Side-chain replacements in a nanobody against a DUF504 protein

The target is a DUF504 domain-containing protein from a Candidatus Woesearchaeota archaeon.

Target sequence: METIVELMNKIKWKEEDKSKFKIAYLDRFKDELQEIKFLDIKEINKFSMIIAMDFGDVEIPLHRIRKVYRDNVCIWKRD

Starting nanobody, numbered sequentially rather than by an antibody scheme: QVQLQESGGGLVQAGGSLRLSCAASGNTDSIDWMGWYRQAPGKEREFVAAISSSGSTIYADSVKGRFTISRDNAKNTVYLQMNSLKPEDTAVYYCASGFPNYWGQGTQVTVSS

This is the structural model for those sequences.
Amino acid sequence: METIVELMNKIKWKEEDKSKFKIAYLDRFKDELQEIKFLDIKEINKFSMIIAMDFGDVEIPLHRIRKVYRDNVCIWKRD
Amino acid sequence: QVQLQESGGGLVQAGGSLRLSCAASGNTDSIDWMGWYRQAPGKEREFVAAISSSGSTIYADSVKGRFTISRDNAKNTVYLQMNSLKPEDTAVYYCASGFPNYWGQGTQVTVSS
Repeated sequence: METIVELMNKIKWKEEDKSKFKIAYLDRFKDELQEIKFLDIKEINKFSMIIAMDFGDVEIPLHRIRKVYRDNVCIWKRD
Repeated sequence: QVQLQESGGGLVQAGGSLRLSCAASGNTDSIDWMGWYRQAPGKEREFVAAISSSGSTIYADSVKGRFTISRDNAKNTVYLQMNSLKPEDTAVYYCASGFPNYWGQGTQVTVSS
């Protein structure tokens, strides 16, 4: 299975229609998964991503990503 | 801000080779991935290749095995070695970085049959 870093950059650079992709990451405060659209991501850095939210930009470590979906089908996950 | 400057485009016969360069300047400390897109007349811009600061690479299927992307981190410069060129590789090639949200002005590559 490819790493989350490899997968995220493949989507970022290679996918023509990024609207098909959603990301689920662990919100440590709520201890639950939060789902975002790939298109809400403004930056992908080496270890983190910057997400546009209604209240402002948020930086989330890439290691918190638990699932990736393409057209609502889980294509990548970890525990 | 980041500025990208391409060079190395030109006219070449089918089967030939060209090497493109893209130098990044400005606030380059946060740059990780750099890459190339191309756009032929009347077509949408398409992905060609990208490389990370650690050397990981991504290629479009149409160029795999013919194009090689490489990087000199000390110079903040990315290279695209294009071999076995075909007329369908004719396009304006754009360097990109960020998400990508920084773009060069483009360099023309024309492959004659």

All structures and binding outcomes described here are computed predictions, and none has been measured experimentally.

The first trial sets I58L against the starting nanobody, our initial template, and their predicted binding is about the same. In CDR2, Ile58 rests against Asn9 and Lys10 on a target helix, whereas leucine reaches Lys10 and Lys14. The binder's Trp33 loses its hydrogen bond to Asn9, Asp61 its salt bridge to Lys14, and Pro100 its contact with the target's Trp13. The contacts do not explain why these losses cost so little. The template keeps Ile58.

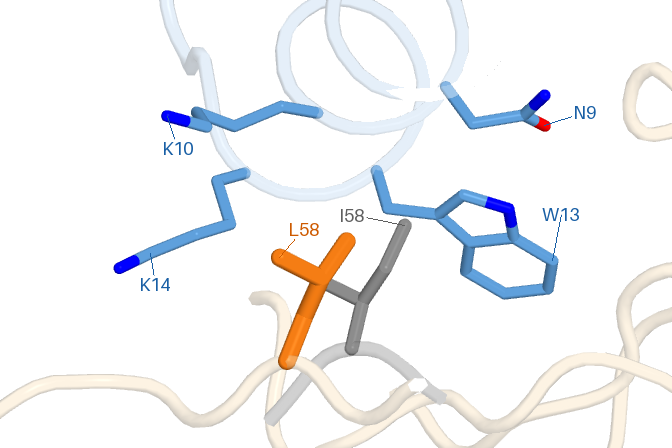
I58L beside target Asn9, Lys10, Trp13 and Lys14, with the old side chain gray, the new one orange and target residues blue. The close-ups each come from a single predicted structure, whose polar contacts are dashed; some don't hold up in repeat predictions, and the text doesn't count them.

Together, G35S, Y59R and P100L yield a binder predicted to grip the target far less firmly than the template. Originally, Gly35 in CDR1 grazes the target's Trp13, Pro100 in CDR3 lies against it, and the backbone of Tyr59 in CDR2 hydrogen-bonds to Lys14. The variant cannot be placed reliably, so no single replacement can be blamed. All are discarded.

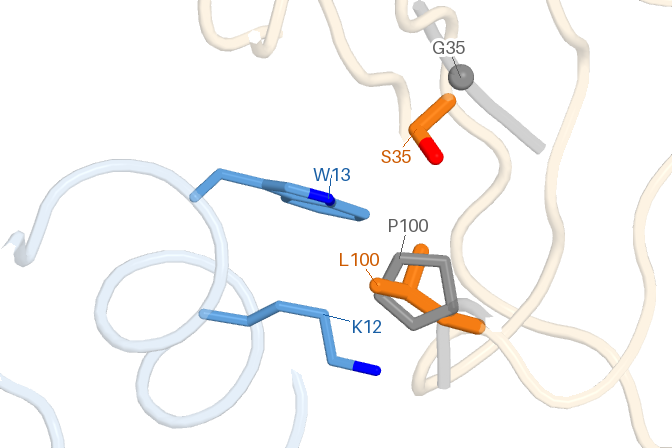
P100L and G35S with target Lys12 and Trp13.

Carrying A50P, the binder is impaired in predicted binding. Ala50 in CDR2 sets its methyl group against the target's Trp13. Proline restricts the backbone and removes an amide hydrogen, which may distort this part of the binding surface, although the model gives no dependable pose to check. Alanine stays.

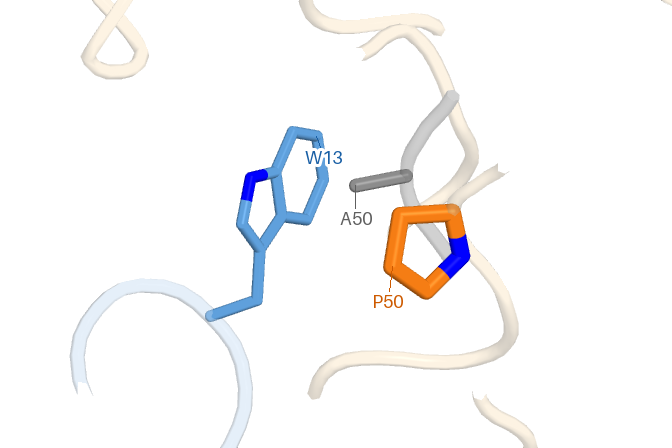
A50P with target Trp13.

With W33F and F99L, the binder is expected to bind more loosely. Trp33 in CDR1 touches the target's Asn9 and Trp13 and hydrogen-bonds to Asn9, while Phe99 in CDR3 covers Lys12 and the stretch from Ile41 to Ile44. Both new side chains are smaller, and phenylalanine lacks tryptophan's hydrogen-bond donor. Either change could matter, but the variant's position is uncertain. The template is unchanged.

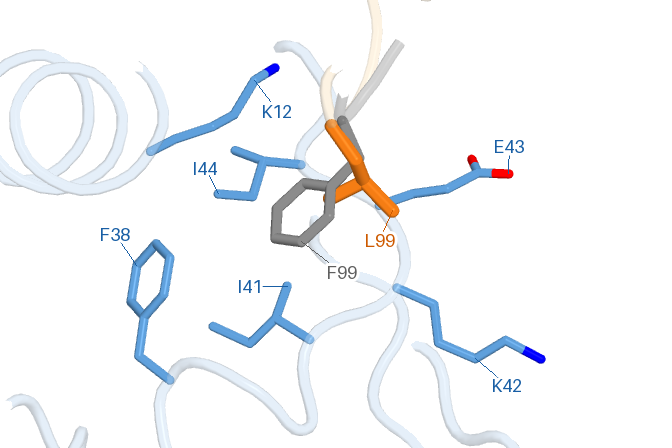
F99L with target Lys12, Phe38 and Ile41 through Ile44.

The variant with G98S and P100L is compared with the template, and its predicted binding proves superior. In CDR3, Gly98 had made a backbone hydrogen bond to the target's Lys12, whereas serine finds no consistent partner. Leu100, however, adds Lys12 to the Trp13 contact that proline made. The binder's Asp32 now meets Lys46, Ser56 hydrogen-bonds to Glu6, and Asn101 bonds to the backbone of Lys42, although Trp33 loses its bond to Asn9 and Ile58 leaves that residue. Exchanging a flexible glycine and a rigid proline probably lets the loop settle differently. The pair enters the template together.

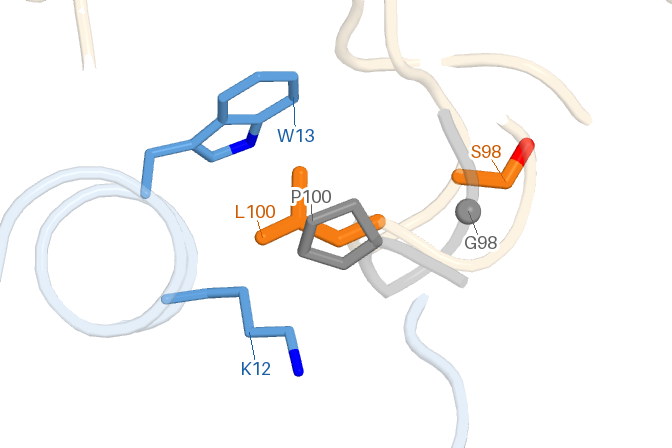
P100L and G98S with target Lys12 and Trp13.

Combining S53T, S54G and L100P gives a weaker predicted grip. In CDR2, position 53 only brushes the target's Lys46 as either residue, and position 54 remains unengaged. The restored proline loses leucine's contacts with Lys12 and Trp13, and the binder's Asp32 and Ser56 lose their new partners. This suggests that leucine matters, though the CDR2 replacements may contribute. Leu100 is retained, as are both serines.

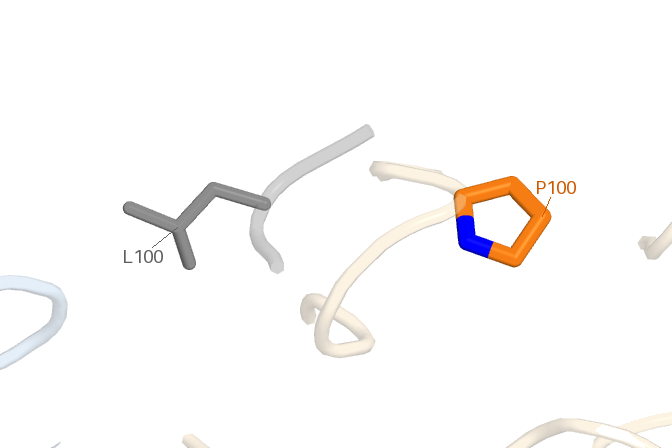
L100P, with the old binder laid onto the new pose and no target residue close enough to draw.

Bearing W33H, M34W and I58Q, the binder is greatly impaired in modelled binding. In the template, Trp33 lies along the target's Glu6, Asn9 and Trp13, Ile58 leans on Lys10 and Lys14, and Met34 hardly reaches Trp13. Histidine and glutamine offer less nonpolar surface, and tryptophan at 34, a position that usually faces inward, may crowd the nanobody's core. Without a trustworthy pose these remain conjectures. None is kept.

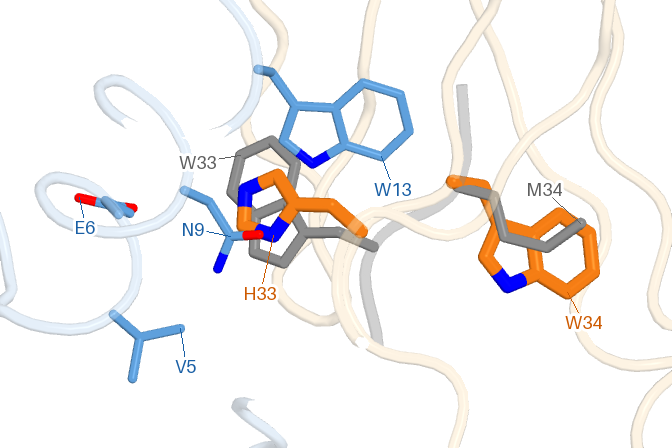
W33H and M34W, laid onto the earlier pose, with target Val5, Glu6, Asn9 and Trp13.

Once Y59D and F99Y are introduced, the binder is predicted to bind much more loosely. Asp59 preserves the hydrogen bond to the target's Lys14, which needs only the binder's backbone. Phe99 had touched Lys12, Phe38, Ile41, Glu43 and Ile44, but tyrosine meets only Asn45, and the binder's Leu100 leaves Trp13. The added hydroxyl may suit that partly nonpolar patch poorly, although the effect of Y59D cannot be separated. Both are dropped.

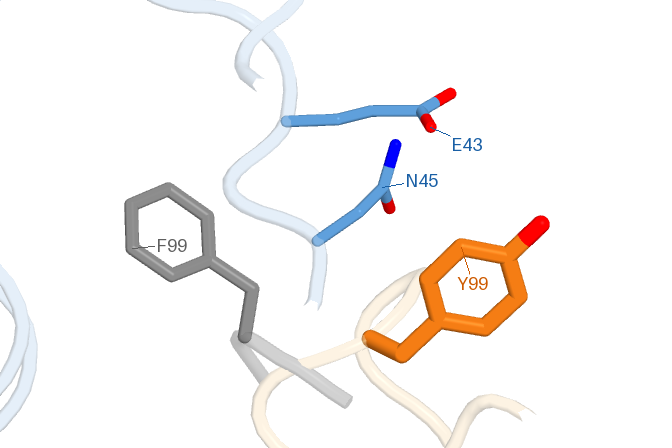
F99Y, with the old binder laid onto the new pose, beside target Glu43 and Asn45.

Set against the template, the variant with S53A and A96L is inferior in computed binding. Ala53 gives up a marginal contact with the target's Lys46. Leu96 in CDR3 still touches Trp13, as alanine did, but the whole binder shifts, perhaps to accommodate the extra bulk. Its Ser30 gains Asn45 and Lys46, and Tyr37 bonds to the Lys12 backbone, while Ser56, Ile58 and Asp61 lose their respective contacts with Glu6, Lys10 and Lys14. The template stands.

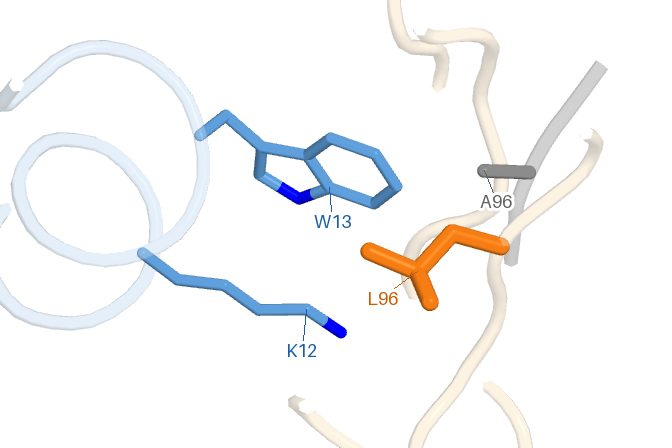
A96L with target Lys12 and Trp13.

D32N with S54G yields a binder expected to hold the target far less firmly. Asp32 in CDR1 lies against the target's Lys46, whereas neutral asparagine leaves it and merely skims Val5. Position 54 remains unengaged, and the binder's Ser98 gains a backbone hydrogen bond to Trp13. Lost charge attraction is a plausible cause, but S54G appears in an earlier weakened variant too and may alter the CDR2 turn. Neither is carried forward.

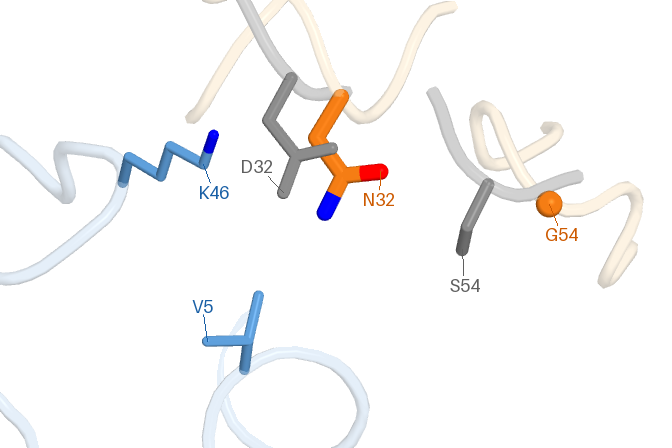
D32N and S54G with target Val5 and Lys46.

Carrying W33Y, S56T and S98G, the binder is essentially unchanged in predicted binding. Tyr33 keeps tryptophan's contacts with the target's Asn9 and Trp13 but no longer reaches Glu6. Thr56 in CDR2 preserves serine's hydrogen bond to Glu6 and also nestles against it. Gly98 faintly touches Trp13, where serine had no regular partner. Small gains and losses may cancel, and the template remains as it is.

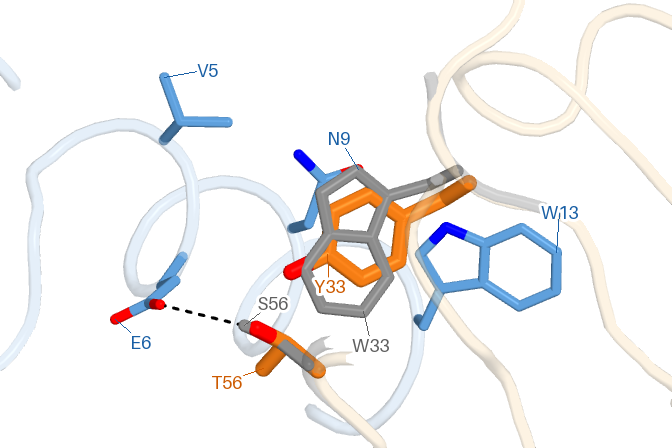
W33Y and S56T with target Val5, Glu6, Asn9 and Trp13.

With F99K alone, the binder is predicted to bind more tightly. Lysine gives up phenylalanine's broad contact and touches only Glu43, on a target strand. The opposite charges are compatible, although no salt bridge is seen. Elsewhere, the binder's Ser30 meets Asn45 and forms a backbone-to-backbone hydrogen bond with Lys46, and the backbone of Ser97 bonds to Lys12. Its Tyr37 loses a bond to the Trp13 backbone, Leu100 leaves Trp13, and Ser56 releases Glu6. The benefit seems to come from reseating the loops, so a side chain's own contacts can be a poor guide to its value. Lys99 joins the template.

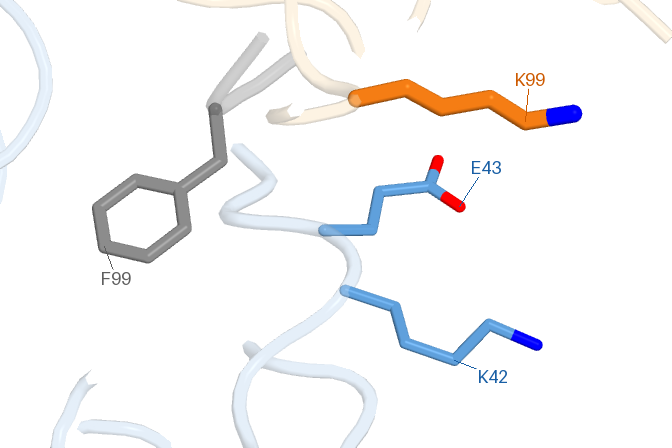
F99K, with the old binder laid onto the new pose, beside target Lys42 and Glu43.

The variant with S30I, W33Y and S56T is set against this template and found superior in predicted binding. Ile30 in CDR1 keeps serine's contact with the target's Asn45 and its backbone bond with Lys46. Tyr33 meets Asn9 and Trp13 as tryptophan did, Thr56 edges toward Glu6, and the binder's Leu100 gains Ile41. Isoleucine may steady the extended backbone, as beta-branched residues often do. W33Y and S56T brought no net gain earlier, but that was on another template and alongside S98G, so Ile30 cannot take sole credit. All three are adopted.

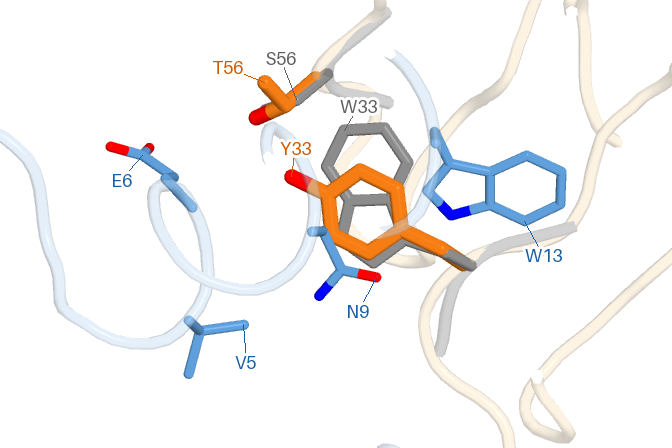
W33Y and S56T with target Val5, Glu6, Asn9 and Trp13.

S53G and S97R together produce a much weaker predicted grip. Ser53 has only a glancing contact with the target's Lys46, while Ser97 in CDR3 bonds through its backbone to Lys12. A long, positive arginine could crowd that spot or be repelled by the lysine, and glycine could loosen CDR2. No reliable arrangement emerges to distinguish these explanations, and both serines stay.

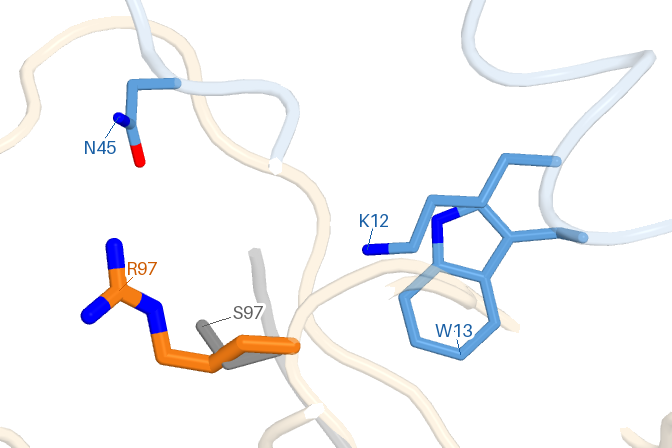
S97R, laid onto the earlier pose, with target Lys12, Trp13 and Asn45.

Carrying Y33W and K99F, the binder is severely impaired in computed binding. Trp33 touches the same target residues as tyrosine, Asn9 and Trp13. Phe99 leaves lysine's place beside Glu43 for Met8, Asn9, Lys12 and Ile44. The binder's Tyr37 and Leu100 recover their earlier interactions with Trp13, but Ile30 loses Asn45 and Lys46, and Ser97 its bond to Lys12. This largely reverses the rearrangement seen with F99K, making position 99 the likelier cause. Tyr33 and Lys99 are retained.

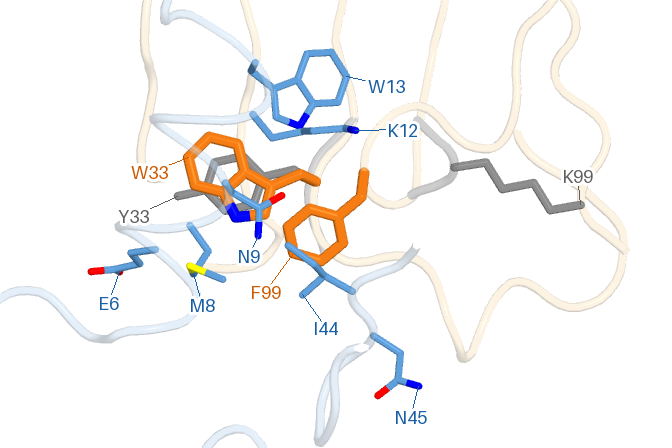
K99F and Y33W, with the old binder laid onto the new pose, beside target residues including Met8, Asn9, Lys12, Trp13 and Ile44.

With D32R and S98R, the binder is expected to bind far more loosely. Asp32 sits against the target's Lys46, where arginine would bring like charges together. Ser98 is by now closely engaged: it touches Glu43, pairs backbones with Ile44, and hydrogen-bonds to both the Ile44 backbone and Asn45. Arginine probably cannot fit this close approach, though the variant has no credible pose to confirm it. Neither replacement is kept.

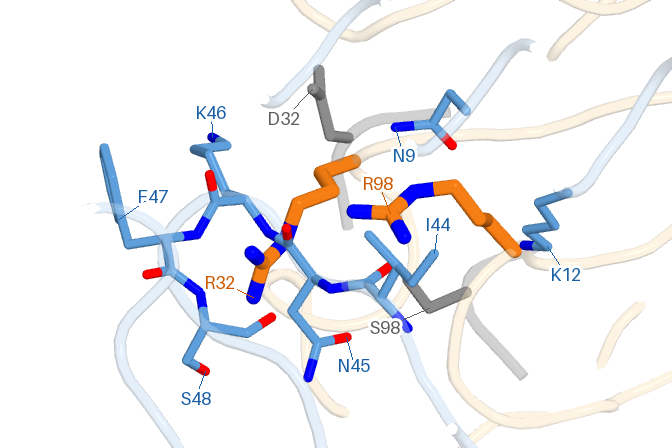
S98R and D32R, laid onto the earlier pose, with target residues including Lys12, Ile44, Asn45 and Lys46.

The best design overall carries S30I, W33Y, S56T, G98S, F99K and P100L. Its interface is modelled with confidence, and its predicted binding is far better than that of the starting nanobody.

Final sequence: QVQLQESGGGLVQAGGSLRLSCAASGNTDIIDYMGWYRQAPGKEREFVAAISSSGTTIYADSVKGRFTISRDNAKNTVYLQMNSLKPEDTAVYYCASSKLNYWGQGTQVTVSS

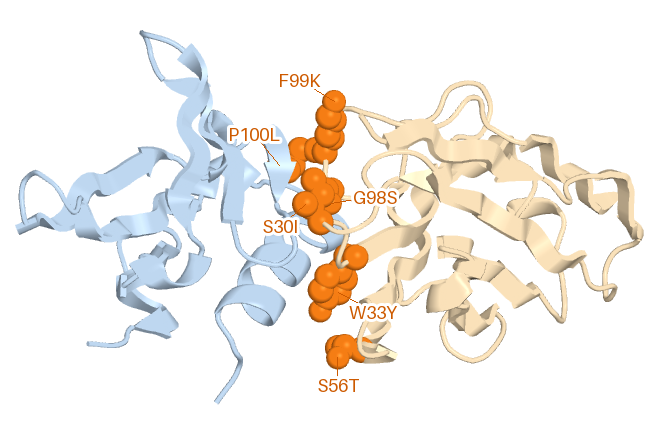
The whole final complex, with the target pale blue, the binder pale orange and side chains that differ from the start as orange spheres.

The predictions favor a binder that engages two neighboring surfaces. On the helical surface, the target's Trp13 is surrounded by the binder's aromatic Tyr33, Tyr37 and Phe47, its small Ala50 and Ala96, and Ile58, where leucine also serves. The target's Lys14 takes a salt bridge from Asp61 and a backbone hydrogen bond from Tyr59.

Along the target's Ile41 to Lys46, the predictions favor backbone pairing, supplied by the binder's Ile30, Ser98 and Leu100. They favor small serines at 97 and 98, lysine at 99 beside Glu43, and nonpolar leucine at 100, which now spreads over Lys12, Phe38 and Ile41 to Ile44. An acidic residue at 32 appears to suit Lys46.

Proline at 50 and phenylalanine in place of Lys99 are disfavored in direct comparisons. On the less certain evidence of combined replacements, it also seems best to avoid bulk at 96 to 98, proline at 100, glycine at 53 or 54, and loss of the negative charge at 32.